User: The target is a bacterial SCP2 sterol-binding domain-containing protein, and the binder is a 66-residue minibinder.

Target: MPRVNSVQEIFENLDENFQADKAEGVDAVFQFDLTGDNGAKYWLKVADKEYEVQEGEHADPTMTLTATADDYIAVINGDLAPMPAFMQGRIKVKGDMGLALKLQAIFGL

Starting design: MKKTYQELFKEKLLERKDDLFSGGKSSKEFKDLWDAFIKNPDSDEAFEKFSRLFLRILKSLSFQPD

Predicted structure:
Amino acid sequence: MPRVNSVQEIFENLDENFQADKAEGVDAVFQFDLTGDNGAKYWLKVADKEYEVQEGEHADPTMTLTATADDYIAVINGDLAPMPAFMQGRIKVKGDMGLALKLQAIFGL
Amino acid sequence: MKKTYQELFKEKLLERKDDLFSGGKSSKEFKDLWDAFIKNPDSDEAFEKFSRLFLRILKSLSFQPD
């Protein structure tokens, strides 16, 4: 993913990389709760070999990632490594996080 | 005795275990490796296998390549 300067850019870039054949059997909603003055909530649904991304809060997410927008952008850009971020509590995950393993293949990364 | 990075990571995972499994359907790979780690948290092999999977998951959630 190219460098991003906002939360919105992260979720705009997903359209370019979706690989429907890698989404076989996936039925999950990934909620991203990105906090701070520059934050937003987004959810990403993958089901029926399709996806949908929307700003807002989903009623029944499969899992939720919580972070400040700045920290998550830093992880996306490679300025903060994911494991240190988790260990420091800068990224928090809740729910069935094992389903997230498929996202890398689905979005071609 | 000092705690290693691996011991601190293990403690972080165990502290969050109820959060990591709430409300969902895990992949078979995730469930098998997590169960092996939880059943024997002192096994270096079980911990190494799960920690590699967990790093892949964190990278995936950040839309990063392996």

How does this design sit on the target?

Model: Binder helix 1 lays Y5, F9, K12 and L13 against a hydrophobic patch formed by target M83, F86 and M87. Helix 3 meets the same patch through F54 and L58, while its I57 covers target M97 and L101. Further along, binder L61 and F63 reach nonpolar residues including target M63 and F32, respectively. All structures and changes in binding described here are computed, with none measured.

User: The first trial combines S22→L, E29→N and Q64→H. What happens?

Model: The combination is predicted to be tolerated, so the starting design remains the parent, the best design so far. Binder positions 22 and 29 lose contacts that were already marginal. H64 keeps the hydrogen bond to the target V75 backbone but drops the one to target Q104, which appears dispensable.

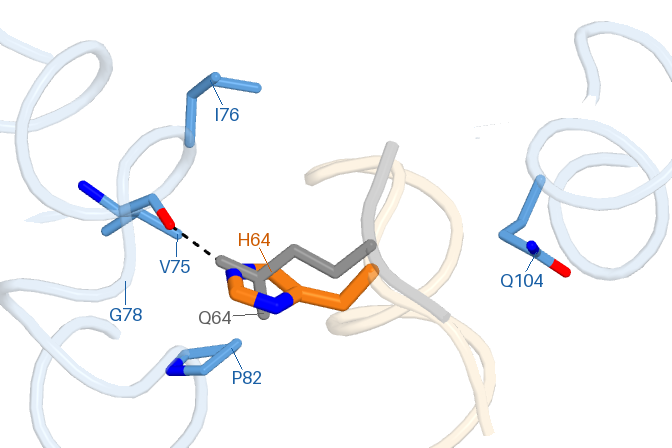
Q64→H near target V75, I76 and Q104, with the old side chain gray, the new one orange and target residues blue. In every panel, a dashed line is a polar contact in that particular model; a bond that most other predictions lack is treated as absent in the text.

User: What about Q64→L alone?

Model: Predicted affinity holds steady. Leucine's side chain cannot hydrogen-bond, and the bonds to target V75 and Q104 give way to packing against target P82. That nonpolar contact may compensate, or the bonds may contribute little.

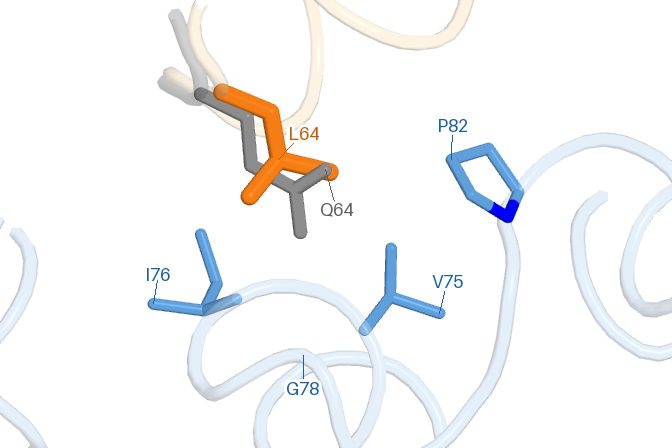
Q64→L beside target V75, I76 and P82.

User: And K12→T, L20→A and F54→Y together?

Model: The predicted effect is neutral. Binder T12 still lies against target F86 and M87, while the small A20 only grazes target M97. Y54 keeps target F86 and M97 but loses M83, and binder R16 gains contact with target F86, possibly offsetting the losses.

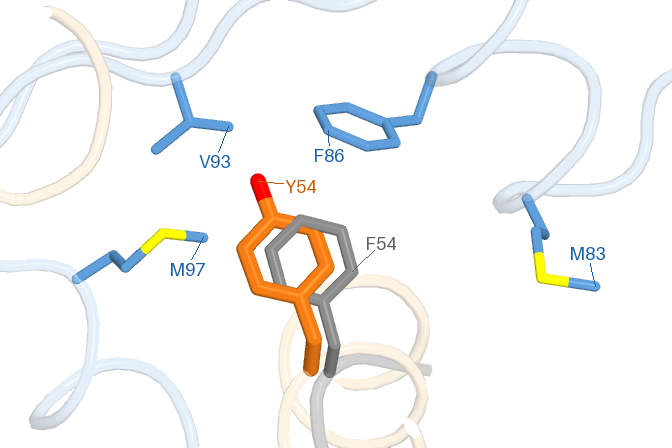
F54→Y among target M83, F86, V93 and M97.

User: What does S62→T do?

Model: It is predicted to be tolerated. The serine in helix 3 hardly reaches the target, whereas threonine, with its extra methyl group, rests against target Y72 and V75. The added contact brings no clear benefit.

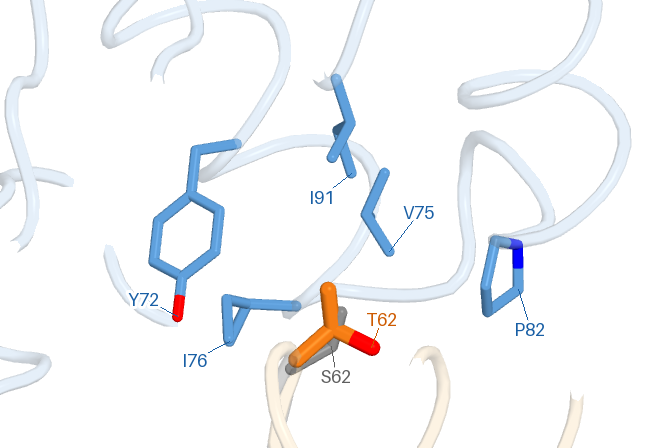
S62→T facing target Y72, V75 and I76.

User: How about a negative charge, with Q64→E?

Model: Predicted affinity is essentially unchanged. Like leucine, glutamate exchanges the original hydrogen bonds for contact with target P82. This loop position seems to accept quite different chemistries.

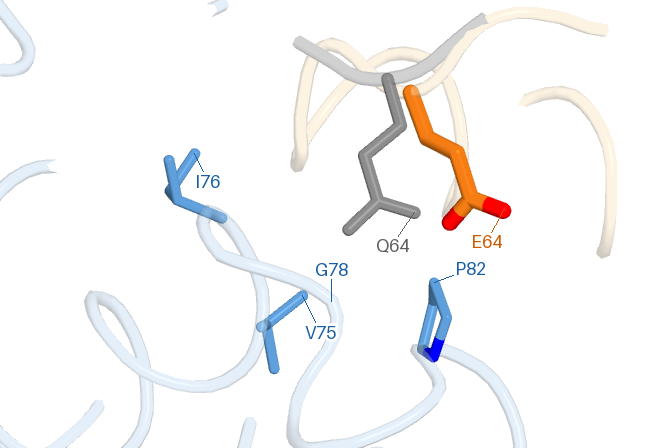
Q64→E near target V75, G78 and P82.

User: What follows from L13→P, D19→A and L61→K?

Model: Predicted affinity falls sharply. In the parent, L13 touches target F86, D19 pairs with the backbone of target G95, and L61 nestles among target M63, L65 and A100. The variant cannot be placed reliably, so its contacts are unknown. Proline may disrupt helix 1, and lysine may put a charge in a nonpolar site, but neither is tested alone.

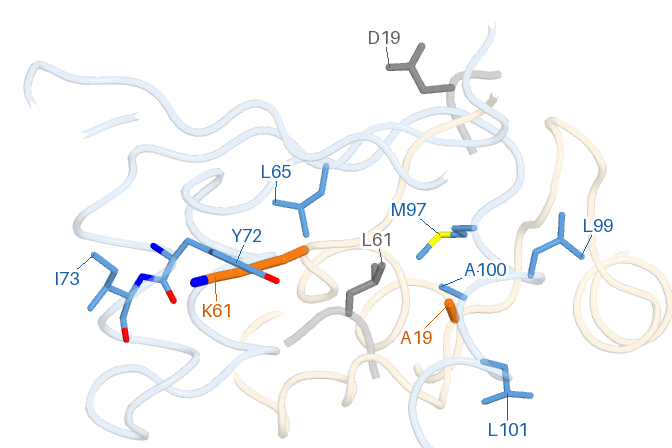
L61→K and D19→A, overlaid on the parent's pose, with target L65, Y72, M97 and A100.

User: What about L58→F?

Model: This mutation is predicted to be strongly advantageous, and the variant becomes the parent. Leucine contacts target P82, M83 and F86. Phenylalanine gives up M83 but extends to target I91 and V93, suggesting that the ring fills more of this hydrophobic hollow. Elsewhere, binder R16 settles against target F86 and K92, and the binder loop loses backbone hydrogen bonds to target D96.

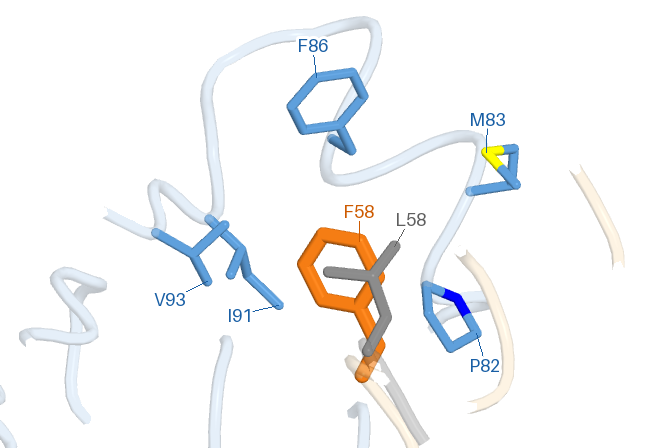
L58→F among target P82, M83, F86, I91 and V93.

User: How does L8→P fare on that parent?

Model: The predicted effect is negligible. Either residue merely brushes target M87, although binder R16 stops packing against target K92. Proline often strains a helix, but no cost is apparent at this peripheral position.

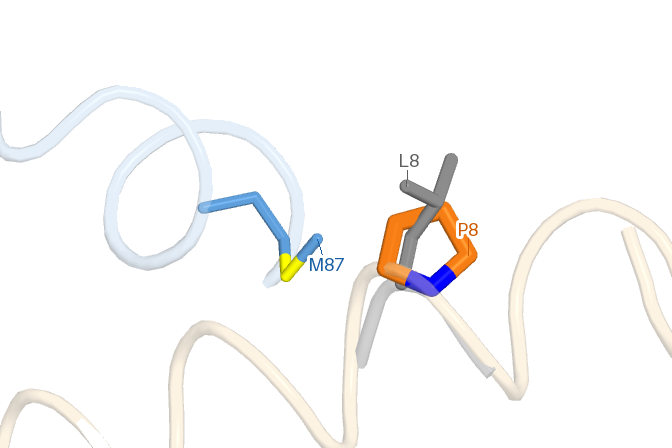
L8→P next to target M87.

User: What happens with W34→F, F58→L and D66→Q?

Model: Predicted affinity rises, and all three mutations pass into the new parent. Binder position 58 returns to leucine, regaining target M83 and losing I91 and V93. Position 34 in helix 2 has no stable target contact before or after, and position 66 only skims target Q104 in both forms. The contacts do not explain the gain. An effect on the binder's own fold is one possibility.

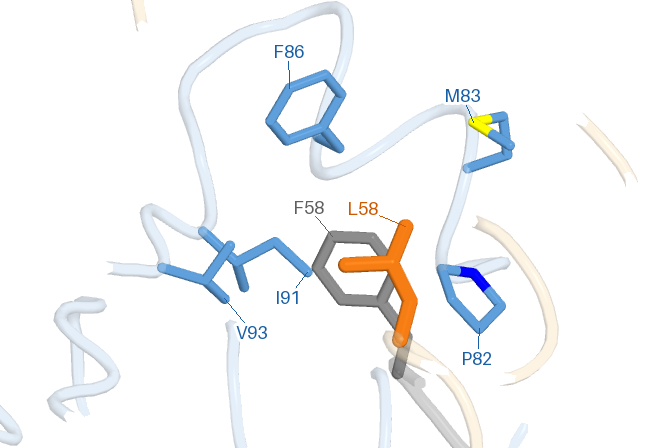
F58→L with target P82, M83, F86, I91 and V93.

User: And S22→N?

Model: It is predicted to be tolerated. In this parent, S22 touches target K94 and hydrogen-bonds to the target G95 backbone. Asparagine stays against both without that bond, and binder G23 also loses its bond to G95. These loop bonds therefore seem to matter little.

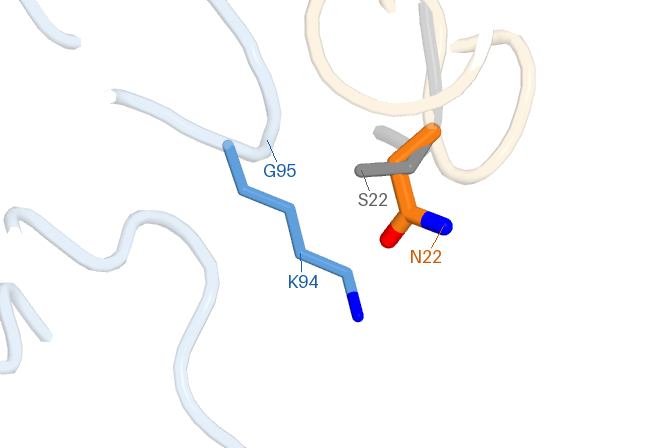
S22→N beside target K94 and G95.

User: What do F9→R, K12→R and D19→Y do together?

Model: The predicted effect is strongly negative. Binder F9 spans target M83, F86 and M87, whereas R9 finds no lasting contact. R12 keeps only target M87, and Y19 lies along target K92, V93 and K94 without the backbone bond to G95. Replacing a ring with a charge at the hydrophobic patch is a plausible cause, though the other mutations may contribute.

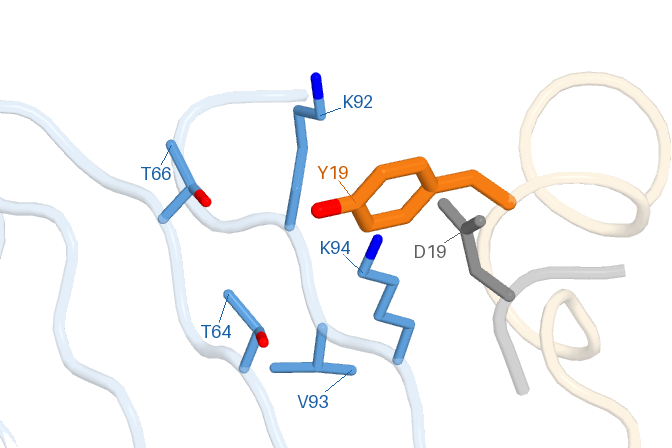
D19→Y alongside target K92, V93 and K94.

User: What about F9→H by itself?

Model: Predicted affinity falls. Histidine retains target M87 but loses M83 and F86, and binder Y5 also slips off M87. This single mutation shows that position 9 matters in the predictions, probably because a smaller, more polar ring covers the patch less well.

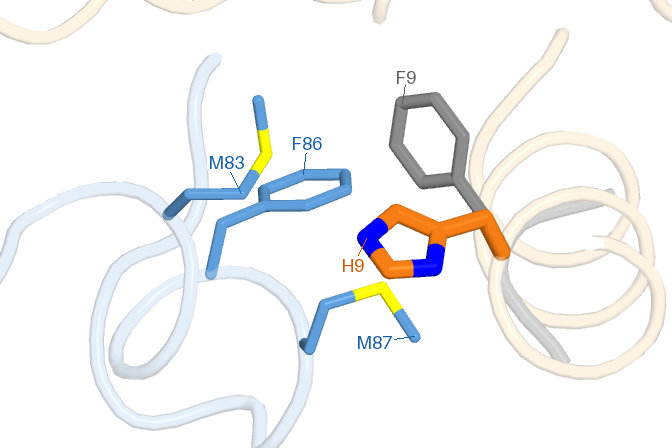
F9→H facing target M83, F86 and M87.

User: How does S60→V turn out?

Model: Predicted affinity stays level. Binder S60 hydrogen-bonds to the backbone of target A100, L101 and Q104, while valine instead leans on target L103 and Q104. Binder R56 gains a hydrogen bond to Q104, and the contacts of binder F63 shift. The new interactions may make up for those lost.

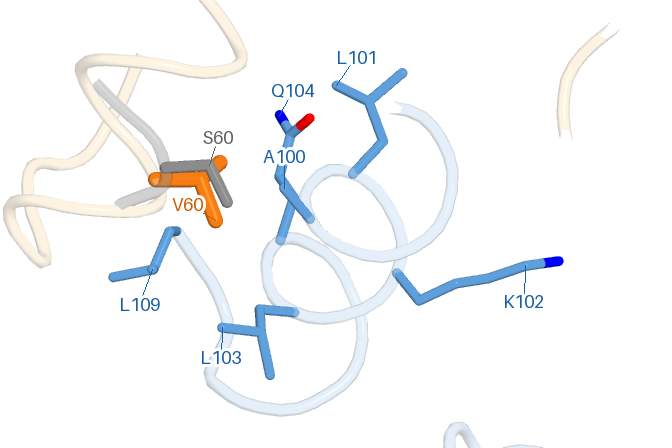
S60→V near target A100, L101, L103 and Q104.

User: And K12→I, D19→N and I57→S?

Model: This set is predicted to be severely damaging. Binder I12 and N19 preserve their predecessors' contacts. S57 still touches target M97 and bonds to its backbone, but loses the contact that isoleucine makes with target L101. Reduced hydrophobic cover at position 57 is the likeliest explanation, although the trial does not isolate it.

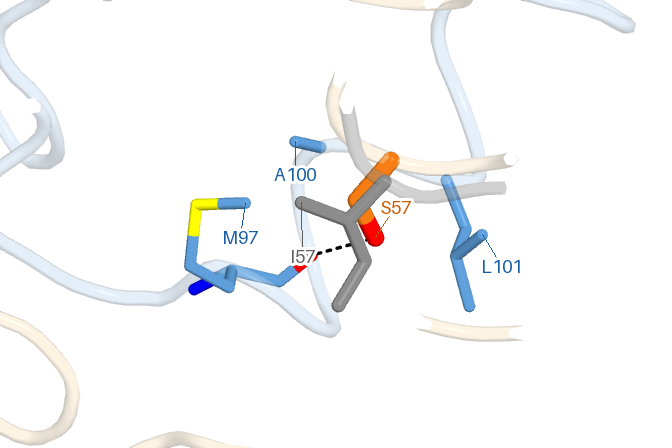
I57→S beside target M97, A100 and L101.

User: What is the result of F9→Y, R16→D and S60→Q?

Model: The predicted effect is negative. Binder Y9 keeps target M83 and M87 but loses F86. D16 removes a close approach of like charges at target K92, along with the packing there, and Q60 adds a hydrogen bond to the side chain of target Q104. Every replacement of F9 so far loses target F86, making that a reasonable suspect among these changes.

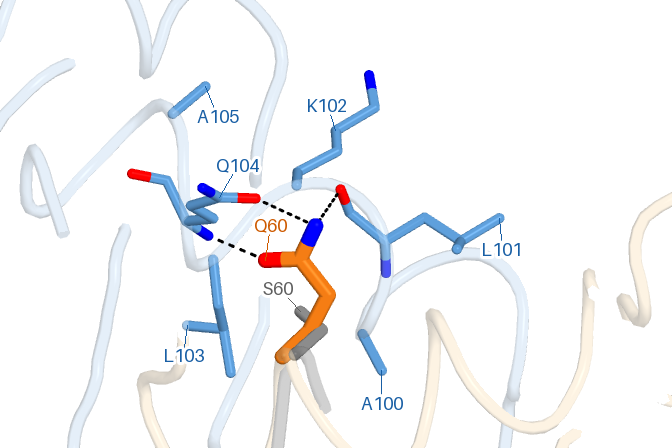
S60→Q with target A100, L101 and Q104.

User: What about Y5→F, G23→K and Q64→I?

Model: Together they are predicted to be tolerated, and the parent stays. Binder F5 keeps target M87, and I64 rests on target V75 in place of a hydrogen bond. K23 trades glycine's backbone bond to target G95 for contacts that include a salt bridge with target D60 and a hydrogen bond to the target P61 backbone. Such polar pairings may gain little because they compete with water.

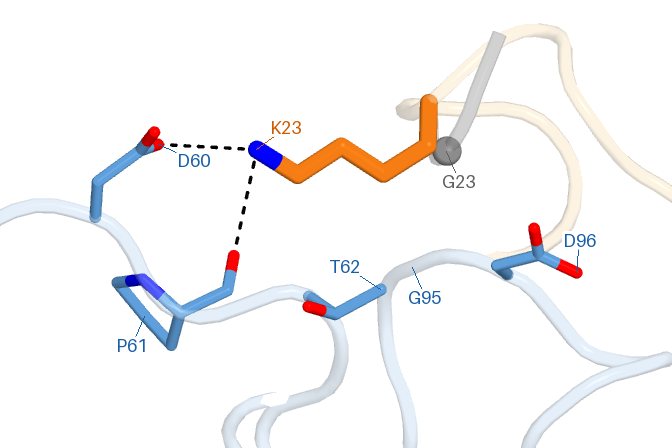
G23→K near target D60, P61, T62 and G95.

User: How do Y5→V, L20→Y and F30→V fare?

Model: Predicted affinity falls steeply. Binder V5 scarcely reaches target M87, and V30 loses phenylalanine's contact with target M97. Y20 still touches M97, while binder R16 no longer packs against target F86 and K92. Shrinking two aromatic residues may leave gaps, or the bulkier tyrosine may shift the fit; these effects cannot be separated here.

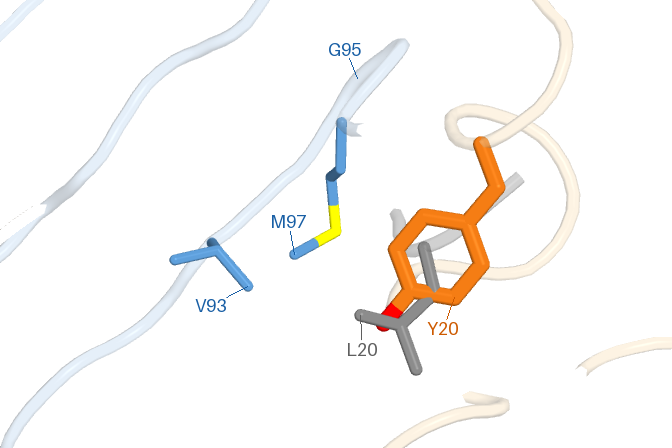
L20→Y beside target V93, G95 and M97.

User: What does F54→W do?

Model: The predicted effect is neutral. Tryptophan keeps target M83 and F86 and adds M97, while binder R16 loses target F86. There appears to be room for a larger ring, but no clear reward for it.

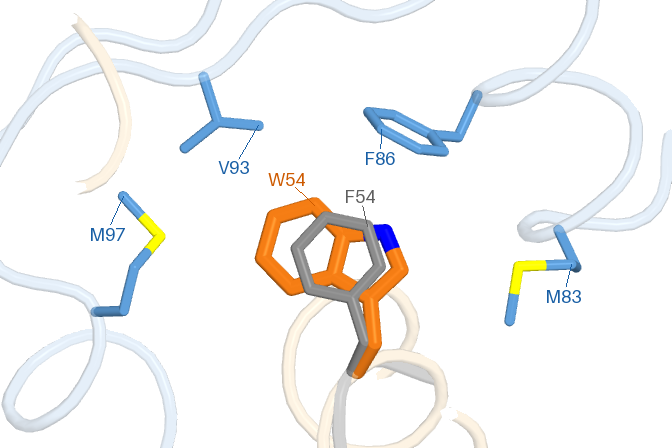
F54→W among target M83, F86, V93 and M97.

User: And F54→S, L55→Y and S60→D?

Model: They are predicted to be highly damaging as a group. Binder S54 loses target F86 and only grazes M83, while Y55 keeps target P82 and M83. D60 retains a bond to the target Q104 backbone but loses those to A100 and L101. Removing the ring at position 54 may leave a cavity, and aspartate may sit poorly near backbone carbonyls, but neither cause is isolated.

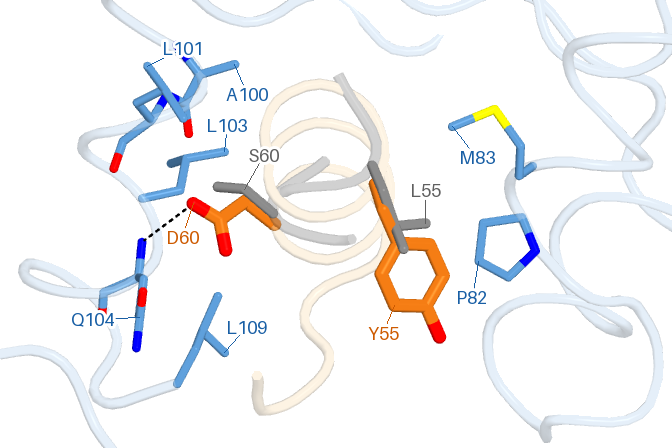
S60→D and L55→Y with target P82, M83, L101 and Q104.

User: Which design is best overall?

Model: It is the parent from the ninth trial: MKKTYQELFKEKLLERKDDLFSGGKSSKEFKDLFDAFIKNPDSDEAFEKFSRLFLRILKSLSFQPQ

Its modelled interface is confident, and its predicted affinity is far above that of the start. Because L58 is restored, it differs from the start only by W34→F and D66→Q. The gain belongs to that pair, though neither is tested alone and neither makes a firm target contact.

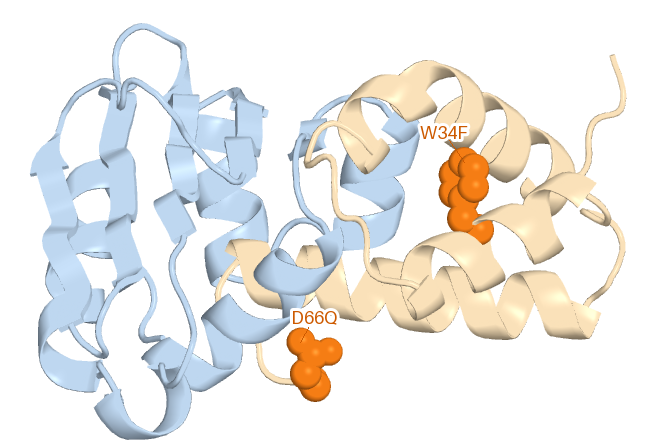
The final complex, with the target pale blue, the binder pale orange, and the W34→F and D66→Q side chains as orange spheres.

User: What does this target want from a binder?

Model: The predictions favor hydrophobic cover over target M83, F86 and M87, and over target M97 and L101. On the binder, the clearest case is phenylalanine at 9. Combined mutations also point to an aromatic ring at 54 and substantial nonpolar side chains at 57, 61 and perhaps 30. Binder F63 is well surrounded by nonpolar residues but is never varied. Position 58 suits leucine or phenylalanine, with the ring strongly favored in the starting background, and F34 and Q66 are favored as a pair.

Binder positions 22, 23, 62 and 64 accept changes, and extra contacts there bring no clear predicted gain. The predictions argue against putting small, polar or charged residues at the main hydrophobic positions, and suggest caution with proline at 13, where helix 1 meets the target.